Substitutions in a nanobody against RecX

The target is the regulatory protein RecX from Marinagarivorans algicola.

Target sequence: MNDELTEPSELYRWLYHKGIELLARREHGRSELQTKLQQKLTAHKRLKGEMAGPVNVAMTQALDKLEYYDYLNDERFVQAYVNSRINKGYGINRIQQELKQKGLADQLIDRHLSARDDGPLEDSMIYRTWYKKFRILAQEPKDRAKQQRFLLYRGFSHHEVSRLFDYLKSV

Starting nanobody, numbered sequentially along the chain: QVQLVESGGGLVQPGGRLRLSCAASGFTSRRPAVQWYRQSPGTERELVAAIAGKGDPTDYGDSVKGRFTISRDNAKTTVYLEMNSLKPEDTATYYCSARAGSQSYWGRGTQVTVSS

Structure prediction before any mutation:
């Protein structure tokens, strides 16, 4: 880098301001935001031509500044995402898979997913999801299998489903 | 309930001044990041100014830098946009925006018209 380090580059300012705009709409993880900013930059080049400056340096500088000022925060994104998906009735396996696909670090994901299954079964995520959809445990094997497949699709484990069904038979 | 209410828009002559207010209520954060946008008919919304929650750093769109100032009041519930040296091209509906949790909130907007 040269004396332009005392003046923000046009490319850096553009990326930083686009980052503010994207983050104003919702939380993002760092990897997801980088991908979106690259996509917007590519579209901008098609319409307006190339902006000066090395892209990788400007991108890193913009993302680092967004993190420094707390516009961007991976932990805040994970917390918000997990809470939203739980409220929609998804299990931990699916939420973990979705967050990994978004490029979040495994230890961050695991920290926000741990110990969520330790409470009484009637307060569990799987019970609430099952009750909302079915209300009554199916008696016929084919229909019970349908209930199980739904819960597995939502990301609950076989163990969770078995534990739930055993509980439901006892009440 | 989260609300953003803009005020302070109006008709002003070129070279004039206006002060916009964005009153925030119902936010769990006492210092949410707040942005001002503007939009003219037939155009996309344009970032005008931003004030971050951490440390209150400010950022401005190139077309308004040096003429506009964003600030936050002492109670941290109102964000201002001081607009000086207004030009006809500053004519637009001005919106403030902030996030509460995963949700983005917008005010209804306030009209600024710069015309002789």
């Amino acid at each position: 880098m040269n004396d332009e380090l005392t003046e923000p580059s046009e490319l850096y300012r553009w990326l930083y301001h686009k980052g503010i705009e994207l983050l104003a709409r919702r939380e993002h993880g760092r990897s997801e935001l980088q991908t979106k900013l690259q996509q917007k930059l590519t579209a901008h080049k098609r319409l307006k031509g190339e902006m000066a400056g090395p892209v990788n340096v400007a991108m890193t500088q913009a993302l680092d500044k967004l993190e420094y000022y707390d516009y961007l925060n991976d932990e805040r994104f994970v917390q918000a995402y997990v809470n939203s998906r739980i409220n929609k009735g998804y299990g931990i396996n699916r939420i973990q898979q979705e967050l990994k696909q978004k490029g979040l670090a495994d230890q961050l994901i695991d920290r926000h997913l741990s110990a969520r299954d330790d409470g009484p079964l009637e307060d569990s995520m799987i019970y609430r999801t099952w009750y909302k959809k079915f209300r009554i445990l199916a008696q016929e094997p084919k229909d019970r299998a349908k209930q199980q497949r739904f819960l597995l699709y939502r990301g609950f484990s076989h163990h969770e489903v078995s534990r739930l069904f055993d509980y439901l038979k006892s009440v | 309930q989260v609300q953003l209410v803009e005020s302070g828009g109006g008709l002003v002559q070129p070279g004039g001044r206006l002060r916009l207010s964005c009153a925030a209520s119902g936010f769990t954060s006492r210092r949410p990041a707040v942005q001002w946008y503007r939009q003219s008919p037939g155009t996309e919304r344009e970032l005008v100014a931003a004030i971050a929650g951490k440390g209150d750093p400010t950022d401005y769109g190139d077309s308004v830098k040096g003429r506009f100032t964003i600030s936050r009041d002492n109670a941290k519930t109102t964000v201002y946009l001081e607009m000086n040296s207004l030009k006809p091209e500053d004519t637009a509906t001005y919106y403030c925006s902030a996030r509460a949790g995963s949700q983005s909130y917008w005010g209804r907007g306030t009209q600024v018209t710069v015309s002789s």

All structures and binding outcomes here are computational estimates, and none has been measured.

The first mutant, K54Q in the binder's CDR2, scores far below the starting design. K54 hydrogen-bonds to the backbone of target Y68 and rests against target Y69, whereas the mutant has no reliably predicted pose. Lysine's reach or charge may be needed here.

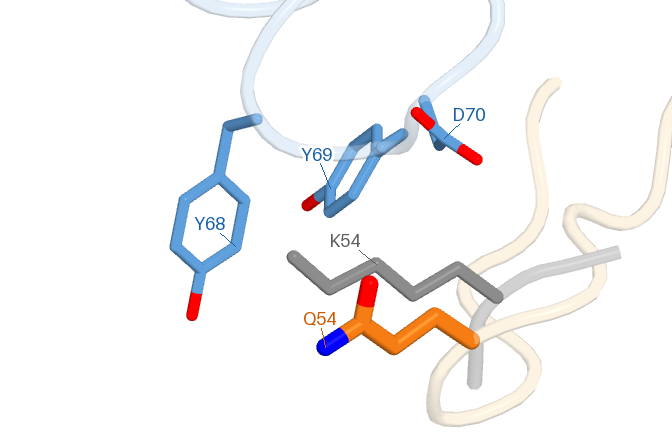
K54Q beside target Y68, Y69 and D70, with the old side chain gray, the new one orange and target residues blue. Here and below, any dashes link polar atoms that lie close in one sampled model; only those that persist from model to model count as bonds in the text.

S104N, in CDR3, is expected to reduce affinity sharply. Binder S104 hydrogen-bonds to the backbone of target A24 and lies against R25. Asparagine yields no dependable complex, perhaps because its larger amide fits poorly so near the target's main chain.

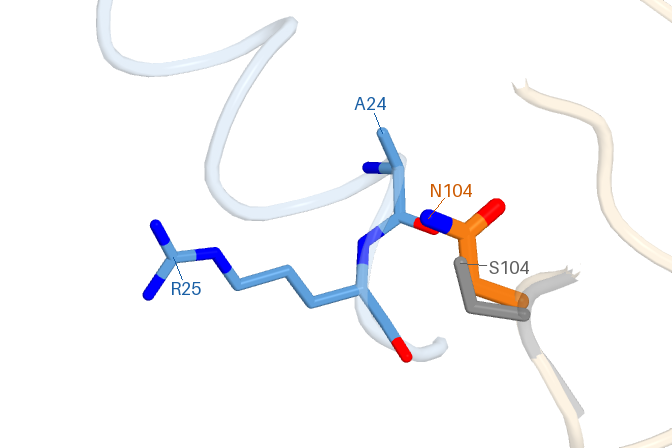
S104N laid onto the earlier pose, with target A24 and R25.

P57G, in CDR2, scores above the starting design and becomes the running best. The proline's packing against target Y69 dwindles to a graze, but binder D59 and the backbone of binder Y60 gain hydrogen bonds to target H17. Removing the rigid ring may let this stretch settle against the target helix.

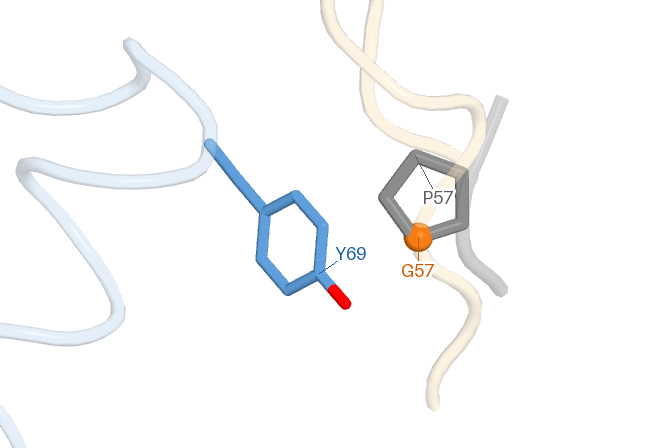
P57G beside target Y69.

Together, Q35L, R99I and S104T score far below the running best. Beforehand, binder Q35 touches target I20, and binder S104 hydrogen-bonds to the backbone of target A24 and R25. Binder R99 forms a salt bridge with target E27 and a hydrogen bond to the backbone of L23, neither of which an isoleucine side chain can make. The mutant cannot be placed with confidence, and the loss cannot be assigned to one substitution.

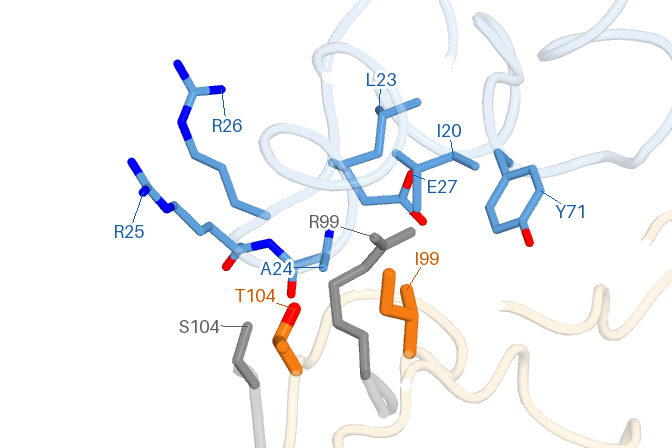
R99I and S104T laid onto the earlier pose, with target residues including L23, A24, R25 and E27.

S104Y is expected to reduce affinity greatly. Tyrosine keeps a hydroxyl but carries it on a long aromatic side chain, probably too far out to replace serine's bonds to the backbone of target A24 and R25. No convincing pose emerges.

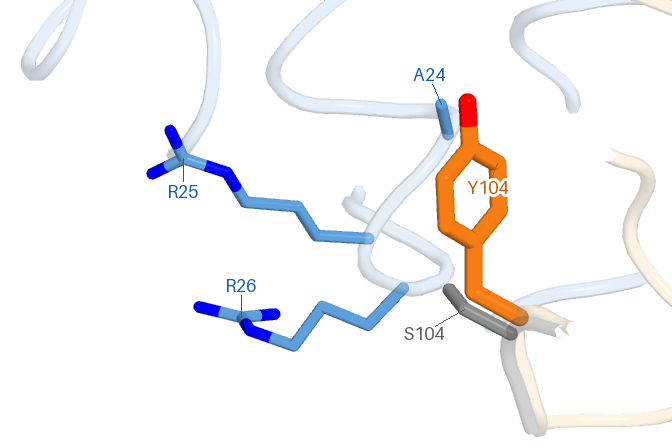
S104Y laid onto the earlier pose, with target A24, R25 and R26.

S104G is expected to enhance affinity and joins P57G in the running best. Serine's bonds give way to a backbone-to-backbone hydrogen bond with target R25. Binder Y37 now meets target E21, binder S102 meets target E27, and binder D59 forms a salt bridge with target K65. In exchange, binder L47 leaves target I20 and binder Y60 loses its bond to target H17. Having no side chain plausibly lets the two main chains fit more closely.

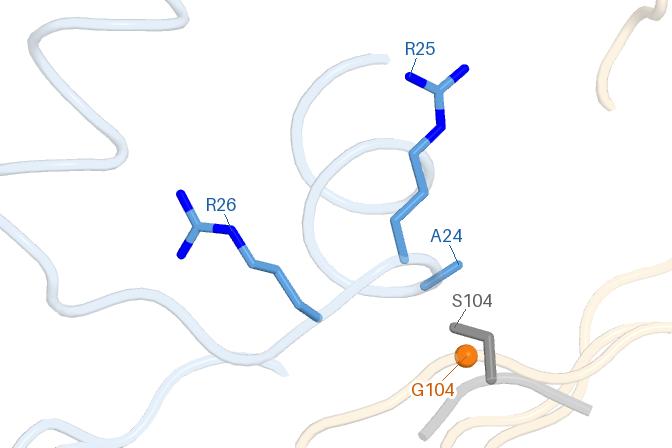
S104G beside target A24, R25 and R26.

Q103T, in CDR3, scores level with the running best and is not kept. Either side chain only brushes target R25, and the loss of packing between binder S102 and target E27 has no evident cost.

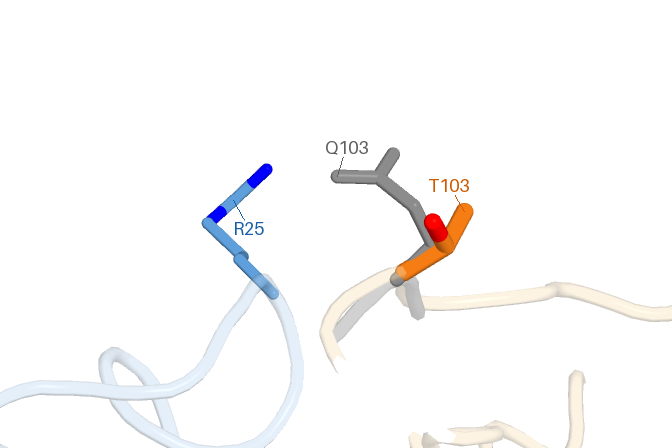
Q103T beside target R25.

The CDR1 substitution A33T scores below the running best. Threonine lies against target Y71 as alanine does, and binder L47 regains target I20, but the backbone hydrogen bond from binder A52 to target Y71 disappears. The branched side chain may disturb how that tyrosine sits between CDR1 and CDR2.

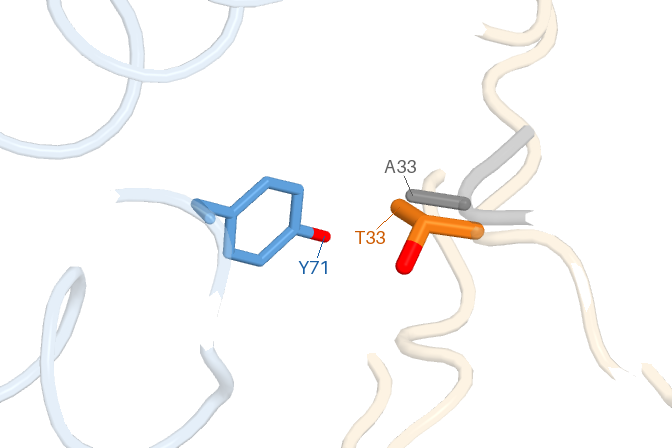
A33T beside target Y71.

With G57M, predicted affinity is essentially unchanged, so glycine stays. Methionine packs against target Y69 while binder A52 loses that contact, and binder D59 switches its hydrogen bond from target H17 to Y16. Since a long side chain does as well as none, the earlier gain probably comes from removing proline rather than from making room.

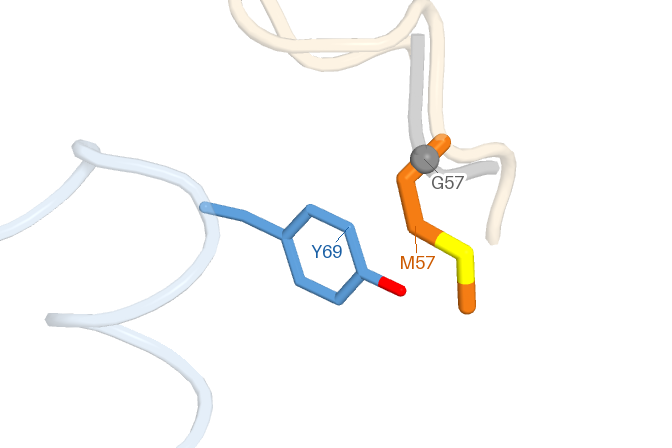
G57M beside target Y69.

I51V, in CDR2, scores about the same as the running best and is set aside. Both residues make only marginal contact with target Y71, so trimming a carbon appears to matter little.

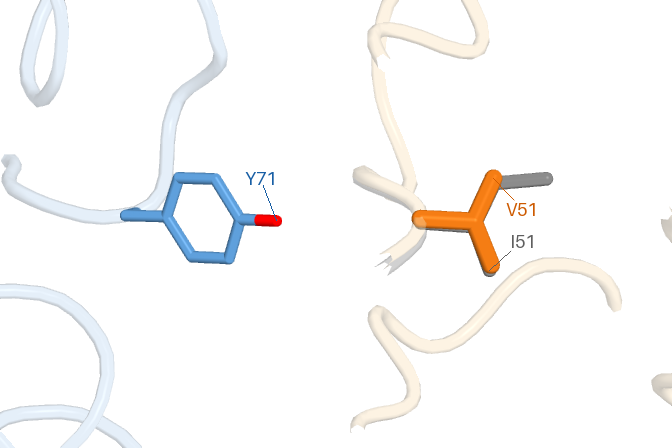
I51V beside target Y71.

The combination of G55D, D59E and S102Q is expected to enhance affinity, and all three enter the running best. Binder D55 just reaches target Y68 and Y69, where glycine has no lasting contact. Binder E59 keeps aspartate's packing with target Y16 and H17, its hydrogen bond to H17 and its salt bridge with K65, and adds contact with I20. Binder Q102 retains serine's contact with target E27, bonds to that residue's backbone and extends to A80. Binder R99 also gains contact with target A24. Longer polar side chains at 59 and 102 may span the gap better, though no substitution is tested alone.

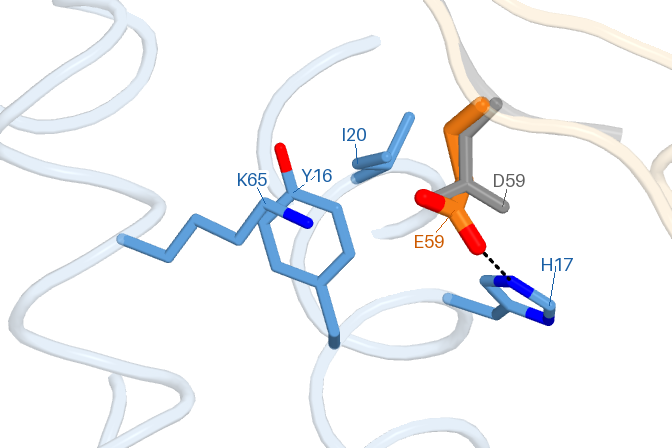
D59E among target Y16, H17, I20 and K65.

I51M leaves predicted affinity about where it is and is not carried forward. The more flexible methionine, like isoleucine, hardly engages target Y71.

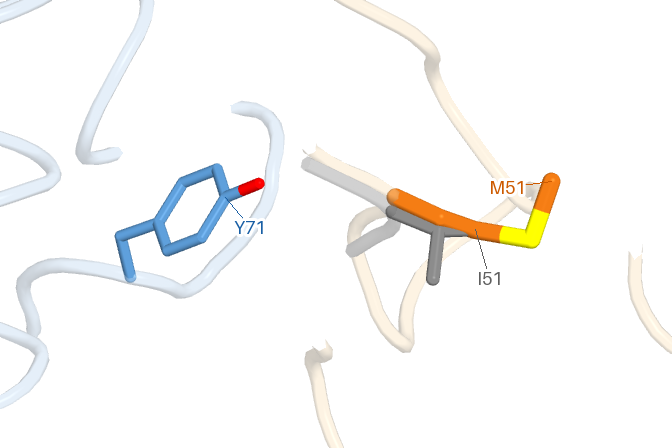
I51M beside target Y71.

A mutant carrying R99Y, G101I and G104Q scores below the running best. Binder Y99 lies against target D70, Y71 and R76, giving up arginine's bonds to L23 and E27. Binder I101 skims target R76 and Q79, whereas glycine skims E27, and binder Q104 loses the backbone bond to target R25. The pose shifts: binder A33 moves from target Y71 to Y69 and D70, while binder Q35 and Y37 leave target I20 and E21. The new contacts apparently fail to compensate, though each substitution's share is unknown.

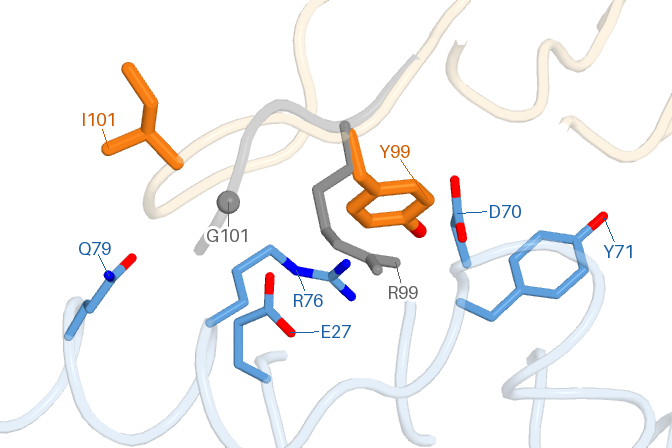
R99Y and G101I, with the old binder laid onto the new pose, near target E27, D70, Y71, R76 and Q79.

R99W alone is expected to reduce affinity severely, and it leaves no trustworthy pose. Arginine runs along target A24, R26 and E27, bonding to the L23 backbone and pairing with the charge of E27. A rigid, neutral indole probably cannot do all this, even though it removes a positive charge near target R76.

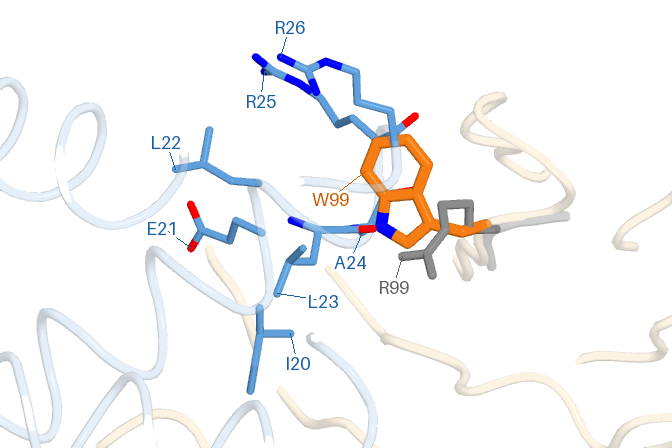
R99W laid onto the earlier pose, with target residues I20 through R26.

I51V, now made in the updated running best, again scores on a par with it, and isoleucine stays. Contact with target Y71 remains faint with either residue.

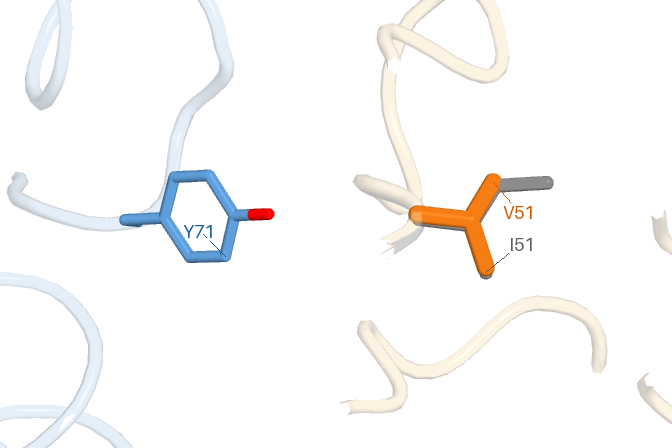
I51V near target Y71.

Combining A33N, Q102Y and G104L is expected to reduce affinity. Binder N33 keeps contact with target Y71 and adds a hydrogen bond to the Y69 backbone. Binder Y102 rests on target R76 and A80 without glutamine's bond to E27, and binder L104 trades the backbone bond with target R25 for packing against A24 and R26. Binder Q35, Y37 and L47 gain contacts, but binder A50 and A52 leave target I20 and Y71, and binder K54 loses its bond to target Y68. Added packing seems a poor exchange for these interactions, though no single substitution can be blamed.

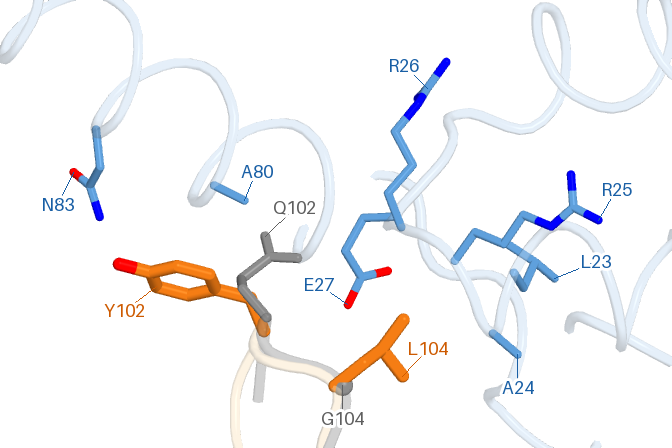
Q102Y and G104L, with the old binder laid onto the new pose, near target L23 through E27, A80 and N83.

The best design overall carries G55D, P57G, D59E, S102Q and S104G. It scores far above the start, and its interface is predicted with moderate confidence.

Final sequence: QVQLVESGGGLVQPGGRLRLSCAASGFTSRRPAVQWYRQSPGTERELVAAIAGKDDGTEYGDSVKGRFTISRDNAKTTVYLEMNSLKPEDTATYYCSARAGQQGYWGRGTQVTVSS

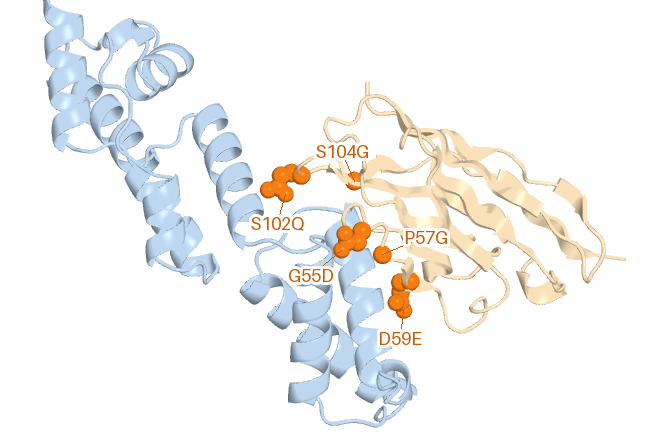
The final complex, with the target pale blue, the binder pale orange and side chains that differ from the start as orange spheres.

Against RecX, the predictions favor a binder that hydrogen-bonds to exposed target backbone and pairs with nearby charges. In CDR3 that means arginine at 99 for target L23 and E27, and glycine at 104 for target R25. In CDR2 it means lysine at 54 for target Y68, and glycine or methionine rather than proline at 57. Glutamate at 59, facing target H17 and K65, and glutamine at 102, facing target E27, are favored as a set with aspartate at 55.

Around these, small binder residues A33 and A52 accommodate target Y71, binder Q35 and A50 cover target I20, and the framework contributes Y37 and L47 against target E21 and D62 against target R13. Binder positions 51 and 103 tolerate the substitutions tried without benefit. The predictions disfavor glutamine at 54, tryptophan at 99, threonine at 33 and side chains larger than serine at 104.